User: The target is a secreted protein from Streptosporangiales.

Target sequence: MVRSGVTLLAVLLLLSGTPQPAGTSRTFEDDAAQAVRTWRTSGAAQRWDDGLLPLGELSAMPPKVLRRIERDEEFGWKVAGPLPATPADAQVRWDDGTTRRVPVIGARQAMLEHSPWEGGDSGHADDESHHLTGATFTTMRLRTLRGMATVPAWRLRFSDLPGTIDQVAVDWDALGRLGDLVGEHVGGGGVSGFEALDERTLLVRYGYGACGHEPLDVRVRVSEHSDVVVLGTDVPDQGGGMCAGVGMSGEGVVGLEQPLGNRVVLSAGSGLPVLCGRMPVAC

Starting binder: EIYVWVRVENKKKGNTFDIFFREDGTLDDLDYKKVKRKVYRFAKILFKKFKKKDYKFYIYAIEE

Folding the sequences together gives this model.
Amino acid sequence: MVRSGVTLLAVLLLLSGTPQPAGTSRTFEDDAAQAVRTWRTSGAAQRWDDGLLPLGELSAMPPKVLRRIERDEEFGWKVAGPLPATPADAQVRWDDGTTRRVPVIGARQAMLEHSPWEGGDSGHADDESHHLTGATFTTMRLRTLRGMATVPAWRLRFSDLPGTIDQVAVDWDALGRLGDLVGEHVGGGGVSGFEALDERTLLVRYGYGACGHEPLDVRVRVSEHSDVVVLGTDVPDQGGGMCAGVGMSGEGVVGLEQPLGNRVVLSAGSGLPVLCGRMPVAC
Amino acid sequence: EIYVWVRVENKKKGNTFDIFFREDGTLDDLDYKKVKRKVYRFAKILFKKFKKKDYKFYIYAIEE
């Protein structure tokens, strides 16, 4: 019974079994070309280049607050006191000393959007809701694509908690979220990470679903461009029908015609950056 | 260490994306609610209107 969770992936890969279009298949080349076009035209490249992309937790709290909330299986809350006016903008400061002014959201919005719990602003009249009684505009530490930063935050006070909850106050919608810009892509399996073995050689890690327990002969694919490198996998066809599948991982080595340099590495399946390779935080 | 792969599928559109990460411990220590919460937090960073109920989560884990 060890690793019983491995079977779920392959069943659902097969349940995306809308009939294959006659005479049509999405090749790696088609997926890569779309990923490149979307990256260049959606605003995603610019968002990547500014480096204000969160790679860490958007909430911070003392362990005693976490333990108190962790025992509750949900976190229902409501505003029960006056909240300060929202500043129009505030400063982000990176550890290297560079700064940027960014739009911010209010305290209520920050709790609603950046808490690790689902939903929560109930408007409920029940006495079991946690009461947000006040907020202080402050800062907190956040790991970003370009390094550690001190970012705007709301320090939230709840009447029944033994400490505060800090929530990042950056208005990510005003800046643009990578997923919204790139959009959702149709794809399965994909590149989980990479490592540069030298300036032109990548060790690529990937995952896929298999109907049996035997590994498939998966090939790593690369599409190299002046501004991006797109990675993907060719997973052999396992035949039709529904099966109880297992999740598999593998590695492959690819060579580049030019040094990787500062080019973003995208997954063909999602059109999103492969973070585990540029930053260890996602590994 | 545990290597965790989560596939997130939009129930209506069929689109998917994958999230990979590592956890300390063994498969016996894996908390599927914590995994879903981590994936949800990541998805909210990427998408404005990510509603957990609109998506299916497929969780795969291998002890390494």

Expert: Every structure and effect on binding described here is computed, not measured.

User: After W5H+F21L+E63Y, does the binder bind more or less avidly?

Expert: Less avidly, the prediction suggests. Binder Trp5 originally rests against target Gly207 and Tyr208, Phe21 grazes the target, and Glu63 has no stable partner. The variant cannot be placed reliably, so losing the large ring is only a possible cause.

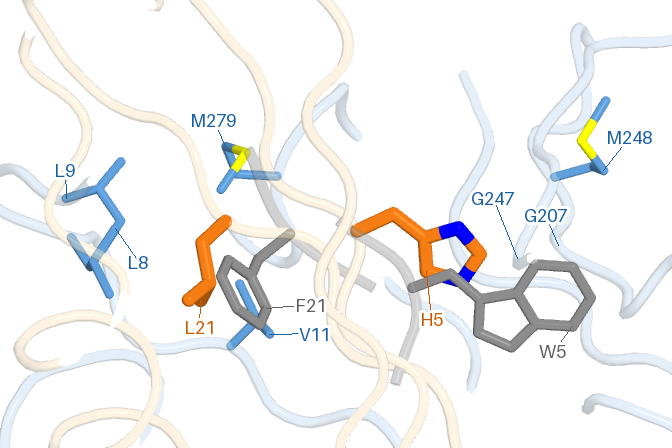
W5H+F21L near target Gly207, Gly247 and Met279, with old side chains gray, new ones orange and target residues blue. Only one of the repeated predictions is pictured each time, with dashes for its possible hydrogen bonds; the discussion ignores those that don't recur across predictions.

User: Would K52R bind better or worse than the running best?

Expert: About the same in the model, so the starting design stays. Either side chain in this binder loop lies against target Glu118. Arg52 adds a backbone hydrogen bond to it, but the binder shifts and its Lys44 stops packing against target Glu113.

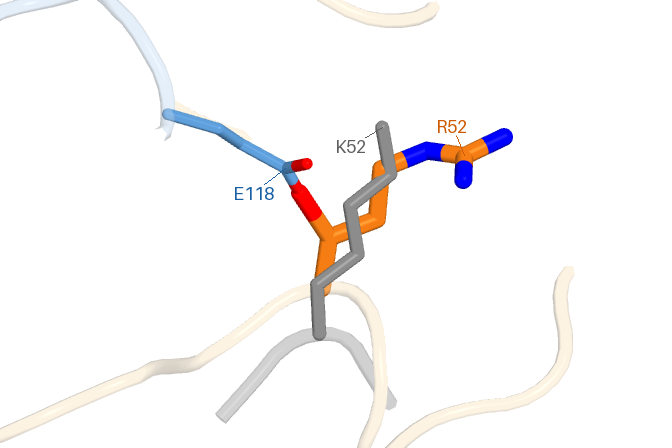
K52R beside target Glu118.

User: What does D18N+K33R+A61L do to binding strength?

Expert: Predicted strength decreases. Beforehand, binder strand residue Asp18 brushes target Gly190, helix residue Lys33 brushes target Glu73, and Ala61 makes no lasting contact. These faint contacts don't explain the loss, and the variant's placement is uncertain.

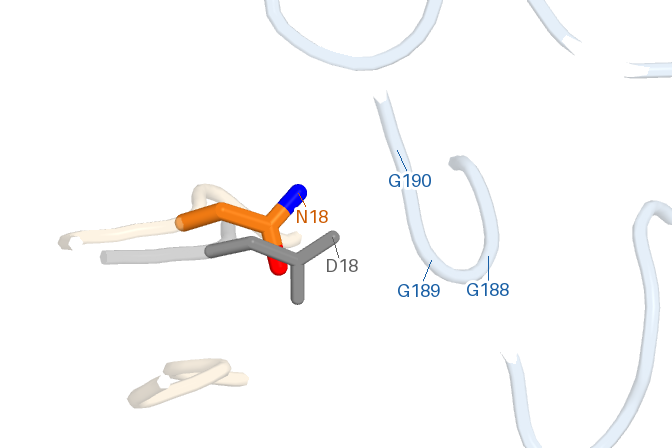
D18N near target Gly188, Gly189 and Gly190.

User: Is binding more or less avid after F20S?

Expert: Far more avid, by prediction, making this the running best. Phe20, on the binder's second strand, leans on target Ser192. Ser20 keeps that contact, hydrogen-bonds to the Ser192 backbone, and pairs its own backbone with target Leu275 and Gly277. The binder shifts, bringing its Tyr3 against target Arg205 and its Glu64 into a salt bridge with that arginine. A small polar side chain probably allows a closer backbone approach than the ring does.

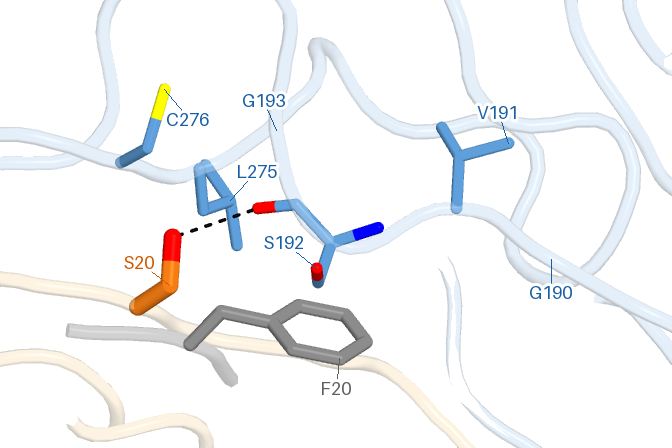
F20S among target Ser192, Leu275 and Cys276.

User: Would S20F+I45Q+L46F bind better or worse than that?

Expert: Far worse, as modelled, with no dependable placement. It removes binder Ser20 and alters two helix residues: Ile45, which touches target Pro54, and Leu46, whose backbone bonds to target Gly179 and Asp180. Undoing the previous round plausibly hurts, though the helix edits may contribute.

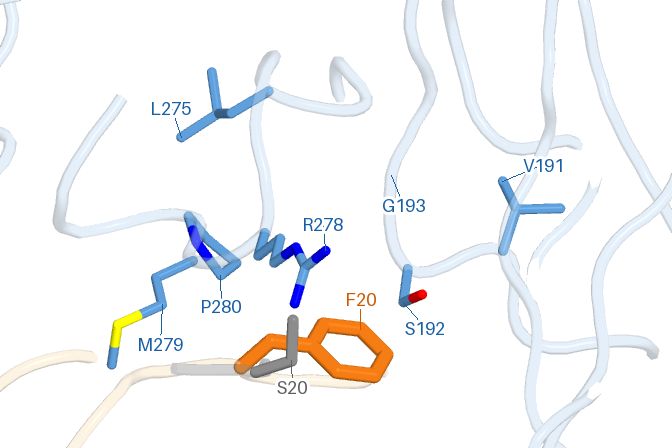
S20F near target Ser192, Gly193 and Leu275.

User: How does F47K+A61E+I62L affect binding strength?

Expert: Computed strength falls sharply. Binder loop residue Phe47 normally covers target Gly179, while Ala61 and Ile62 on the binder's third strand lack steady partners. Losing the ring may matter, but there is no trustworthy complex to inspect.

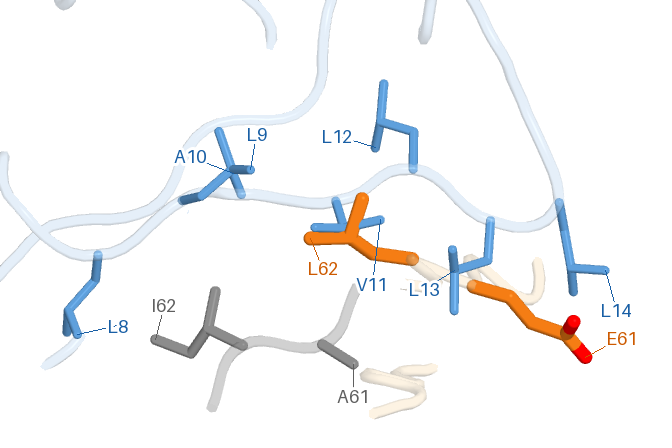
A61E+I62L, overlaid on the earlier design's pose, near target Leu8 through Leu14.

User: With F47Y alone, is binding more or less avid?

Expert: Far less avid, the model says. Binder Tyr47 still covers target Gly179, but the binder moves: its Tyr3 loses target Ser192 and Arg205, and its Trp5 leaves target Gly207, which its Tyr60 now meets. The added hydroxyl seems poorly tolerated, with effects reaching across the interface.

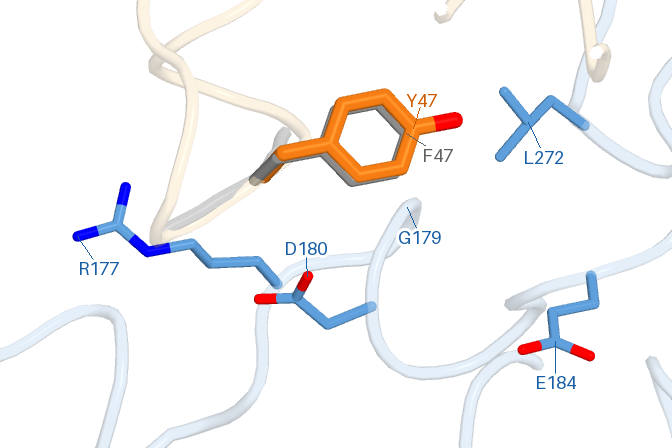
F47Y among target Gly179, Asp180 and Leu272.

User: Would W5N+N15I+F47W do better or worse than the running best?

Expert: Far worse is the prediction, and its bound position is unclear. All three binder sites previously touch the target: Trp5 at Ser192 and Gly207, loop residue Asn15 at Glu184 and Val186, and Phe47 at Gly179. Removing one ring and enlarging another could spoil the fit, but no edit is isolated.

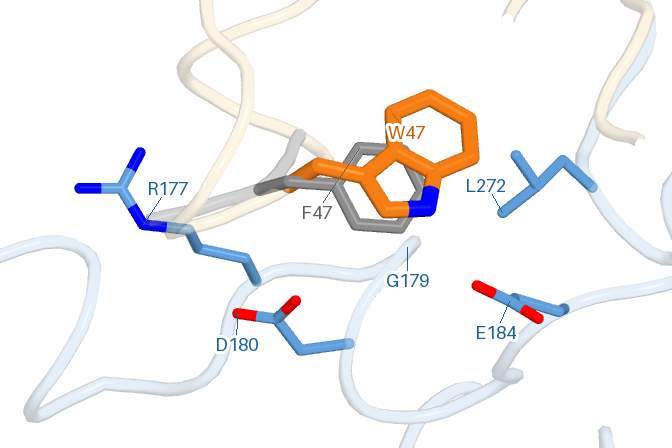
F47W near target Gly179, Asp180 and Glu184.

User: What is the impact of S20F+A43L+K49G?

Expert: Expected binding strength drops steeply, with no convincing docked arrangement. Binder Ala43 in the helix and Lys49 in the following loop have no regular target contact. Restoring bulk at position 20 is again a likely cause, though the other edits could disturb the fold.

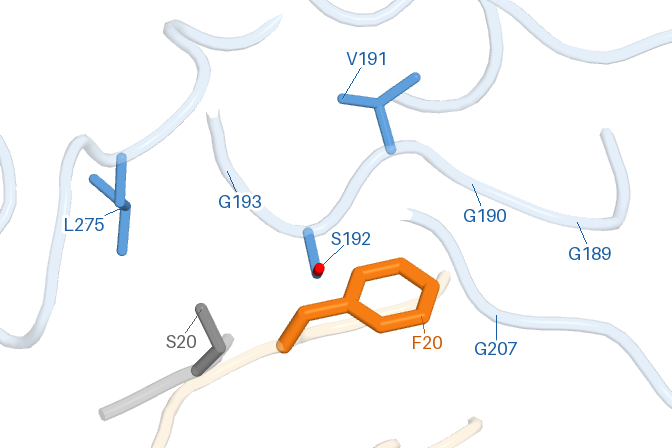
S20F near target Gly190, Ser192 and Leu275.

User: After Y32E+K33L+Y58E, does it bind more or less avidly?

Expert: Apparently neither; predicted binding is about level, so the edits are not kept. Binder Leu33 sits more fully against target Glu73 than lysine does, and a shift brings binder Ile45 onto target Trp172. Binder positions 32 and 58 make no steady contact before or after, which may explain why they accept glutamate.

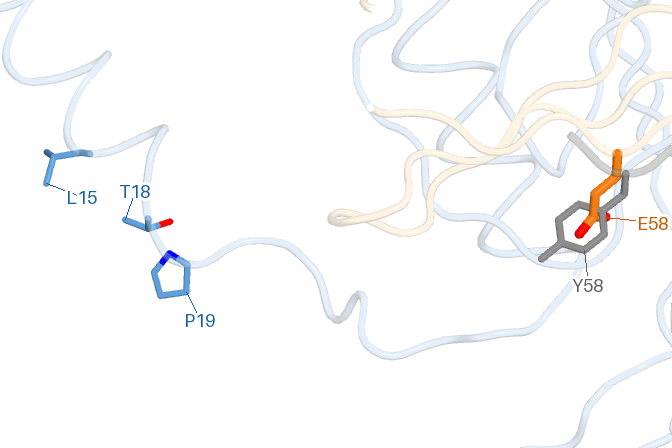
Y58E near target Leu15, Thr18 and Pro19.

User: Would I19Y+R41D+Y60L bind better or worse?

Expert: Much worse, as computed, and it cannot be positioned with confidence. In the running best, binder Ile19 meets target Leu275 and binder Tyr60 meets target Gly247. Binder Arg41 lies against target Pro116 and forms a salt bridge with target Glu57. Aspartate would probably repel that glutamate, though its share of the loss is unknown.

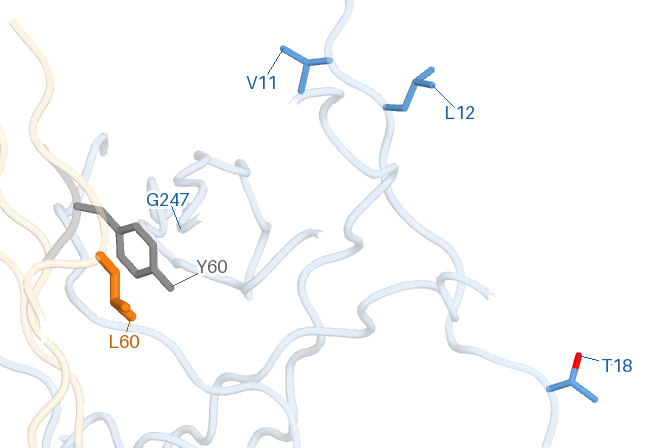
Y60L near target Val11, Thr18 and Gly247.

User: How does binding strength respond to Y3I+Y60L+E64V?

Expert: It decreases greatly in the prediction. On the binder's strands, Ile3 loses tyrosine's hydrogen bond to target Ser192 and its contact with Arg205, Leu60 leaves target Gly247, and Val64 cannot pair with target Arg205. Binder Glu63 takes over that salt bridge, but in the shifted complex binder Ser20 loses target Ser192. The smaller aliphatic residues at 3 and 60 only skim the surface, suggesting the rings fit better.

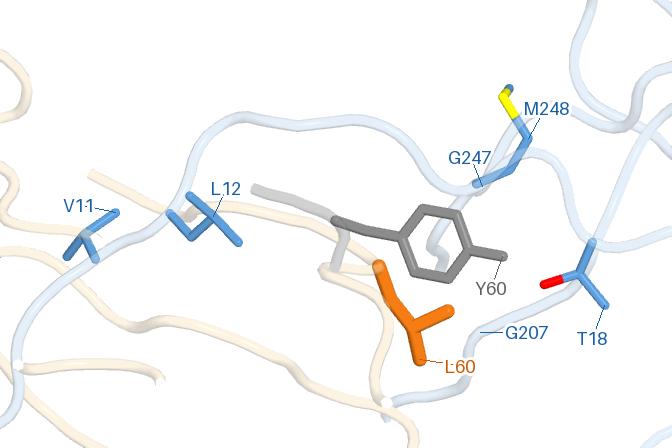
Y60L near target Gly207, Gly247 and Met248.

User: Does Y32V+L46V+F57Y make binding more or less avid?

Expert: Far less avid in the model, with no settled binding position. Of these binder residues, only Leu46 previously holds the target, through backbone bonds to Gly179 and Asp180. Beta-branched valine might distort that helix end, but the other edits cannot be excluded.

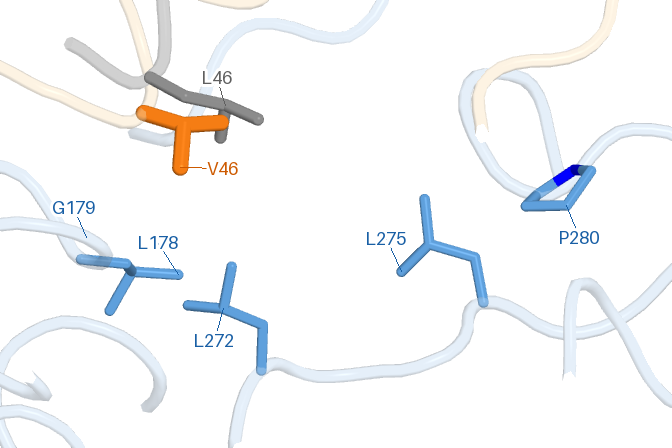
L46V near target Leu178, Gly179 and Leu272.

User: Would E9D+G14K+I45T bind better or worse than the running best?

Expert: Better, by prediction, and all three edits carry forward. Unlike glycine, binder loop residue Lys14 lies against target Glu184 and bonds backbone to backbone with target His185. Binder Thr45 keeps target Pro54 and adds Leu58, while binder position 9 stays unengaged. Binder Thr16 gains target Val186, although binder Lys13 loses its salt bridge to target Glu184 and binder Arg7 its hydrogen bond to target Gly207. Either the loop or the helix change could supply the gain.

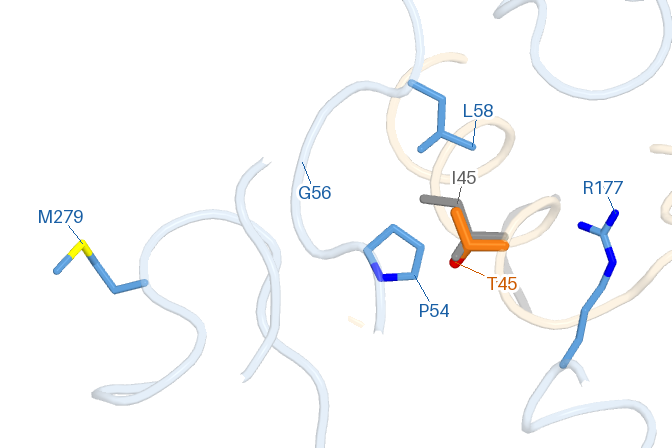
I45T beside target Pro54 and Leu58.

User: Which design is best overall?

Expert: The one carrying E9D+G14K+F20S+I45T, predicted to bind far better than the start, with a confidently modelled interface.

Final sequence: EIYVWVRVDNKKKKNTFDISFREDGTLDDLDYKKVKRKVYRFAKTLFKKFKKKDYKFYIYAIEE

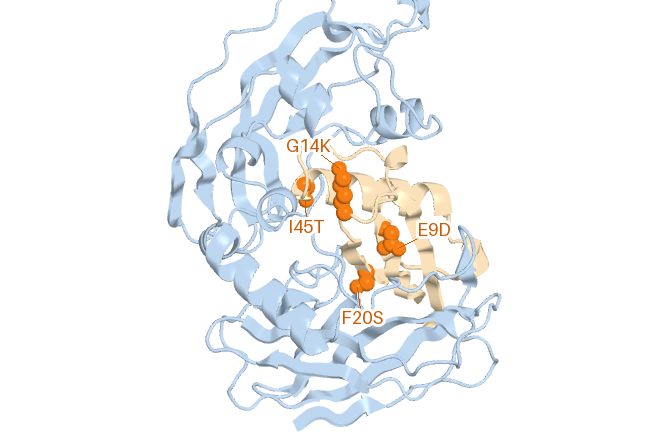
The final complex, with the target pale blue, the binder pale orange and side chains changed from the start as orange spheres.

User: What does this target want from a binder?

Expert: The predictions most clearly favor a small polar serine at binder position 20, by target Ser192, Leu275 and Gly277, and phenylalanine over tyrosine at 47, against target Gly179.

Combined edits give weaker support for binder aromatics at 3, 5 and 60, facing target Arg205, Gly207 and Gly247, and for binder Arg41 and Glu64 opposite target Glu57 and Arg205. They also favor binder Lys14 by target Glu184, binder Thr45 by target Pro54, and binder Leu46 with its backbone bonds intact. They argue against a bulky ring at 20, a hydroxyl at 47 and, more tentatively, an acid at 41 or trimming the contacting strand aromatics.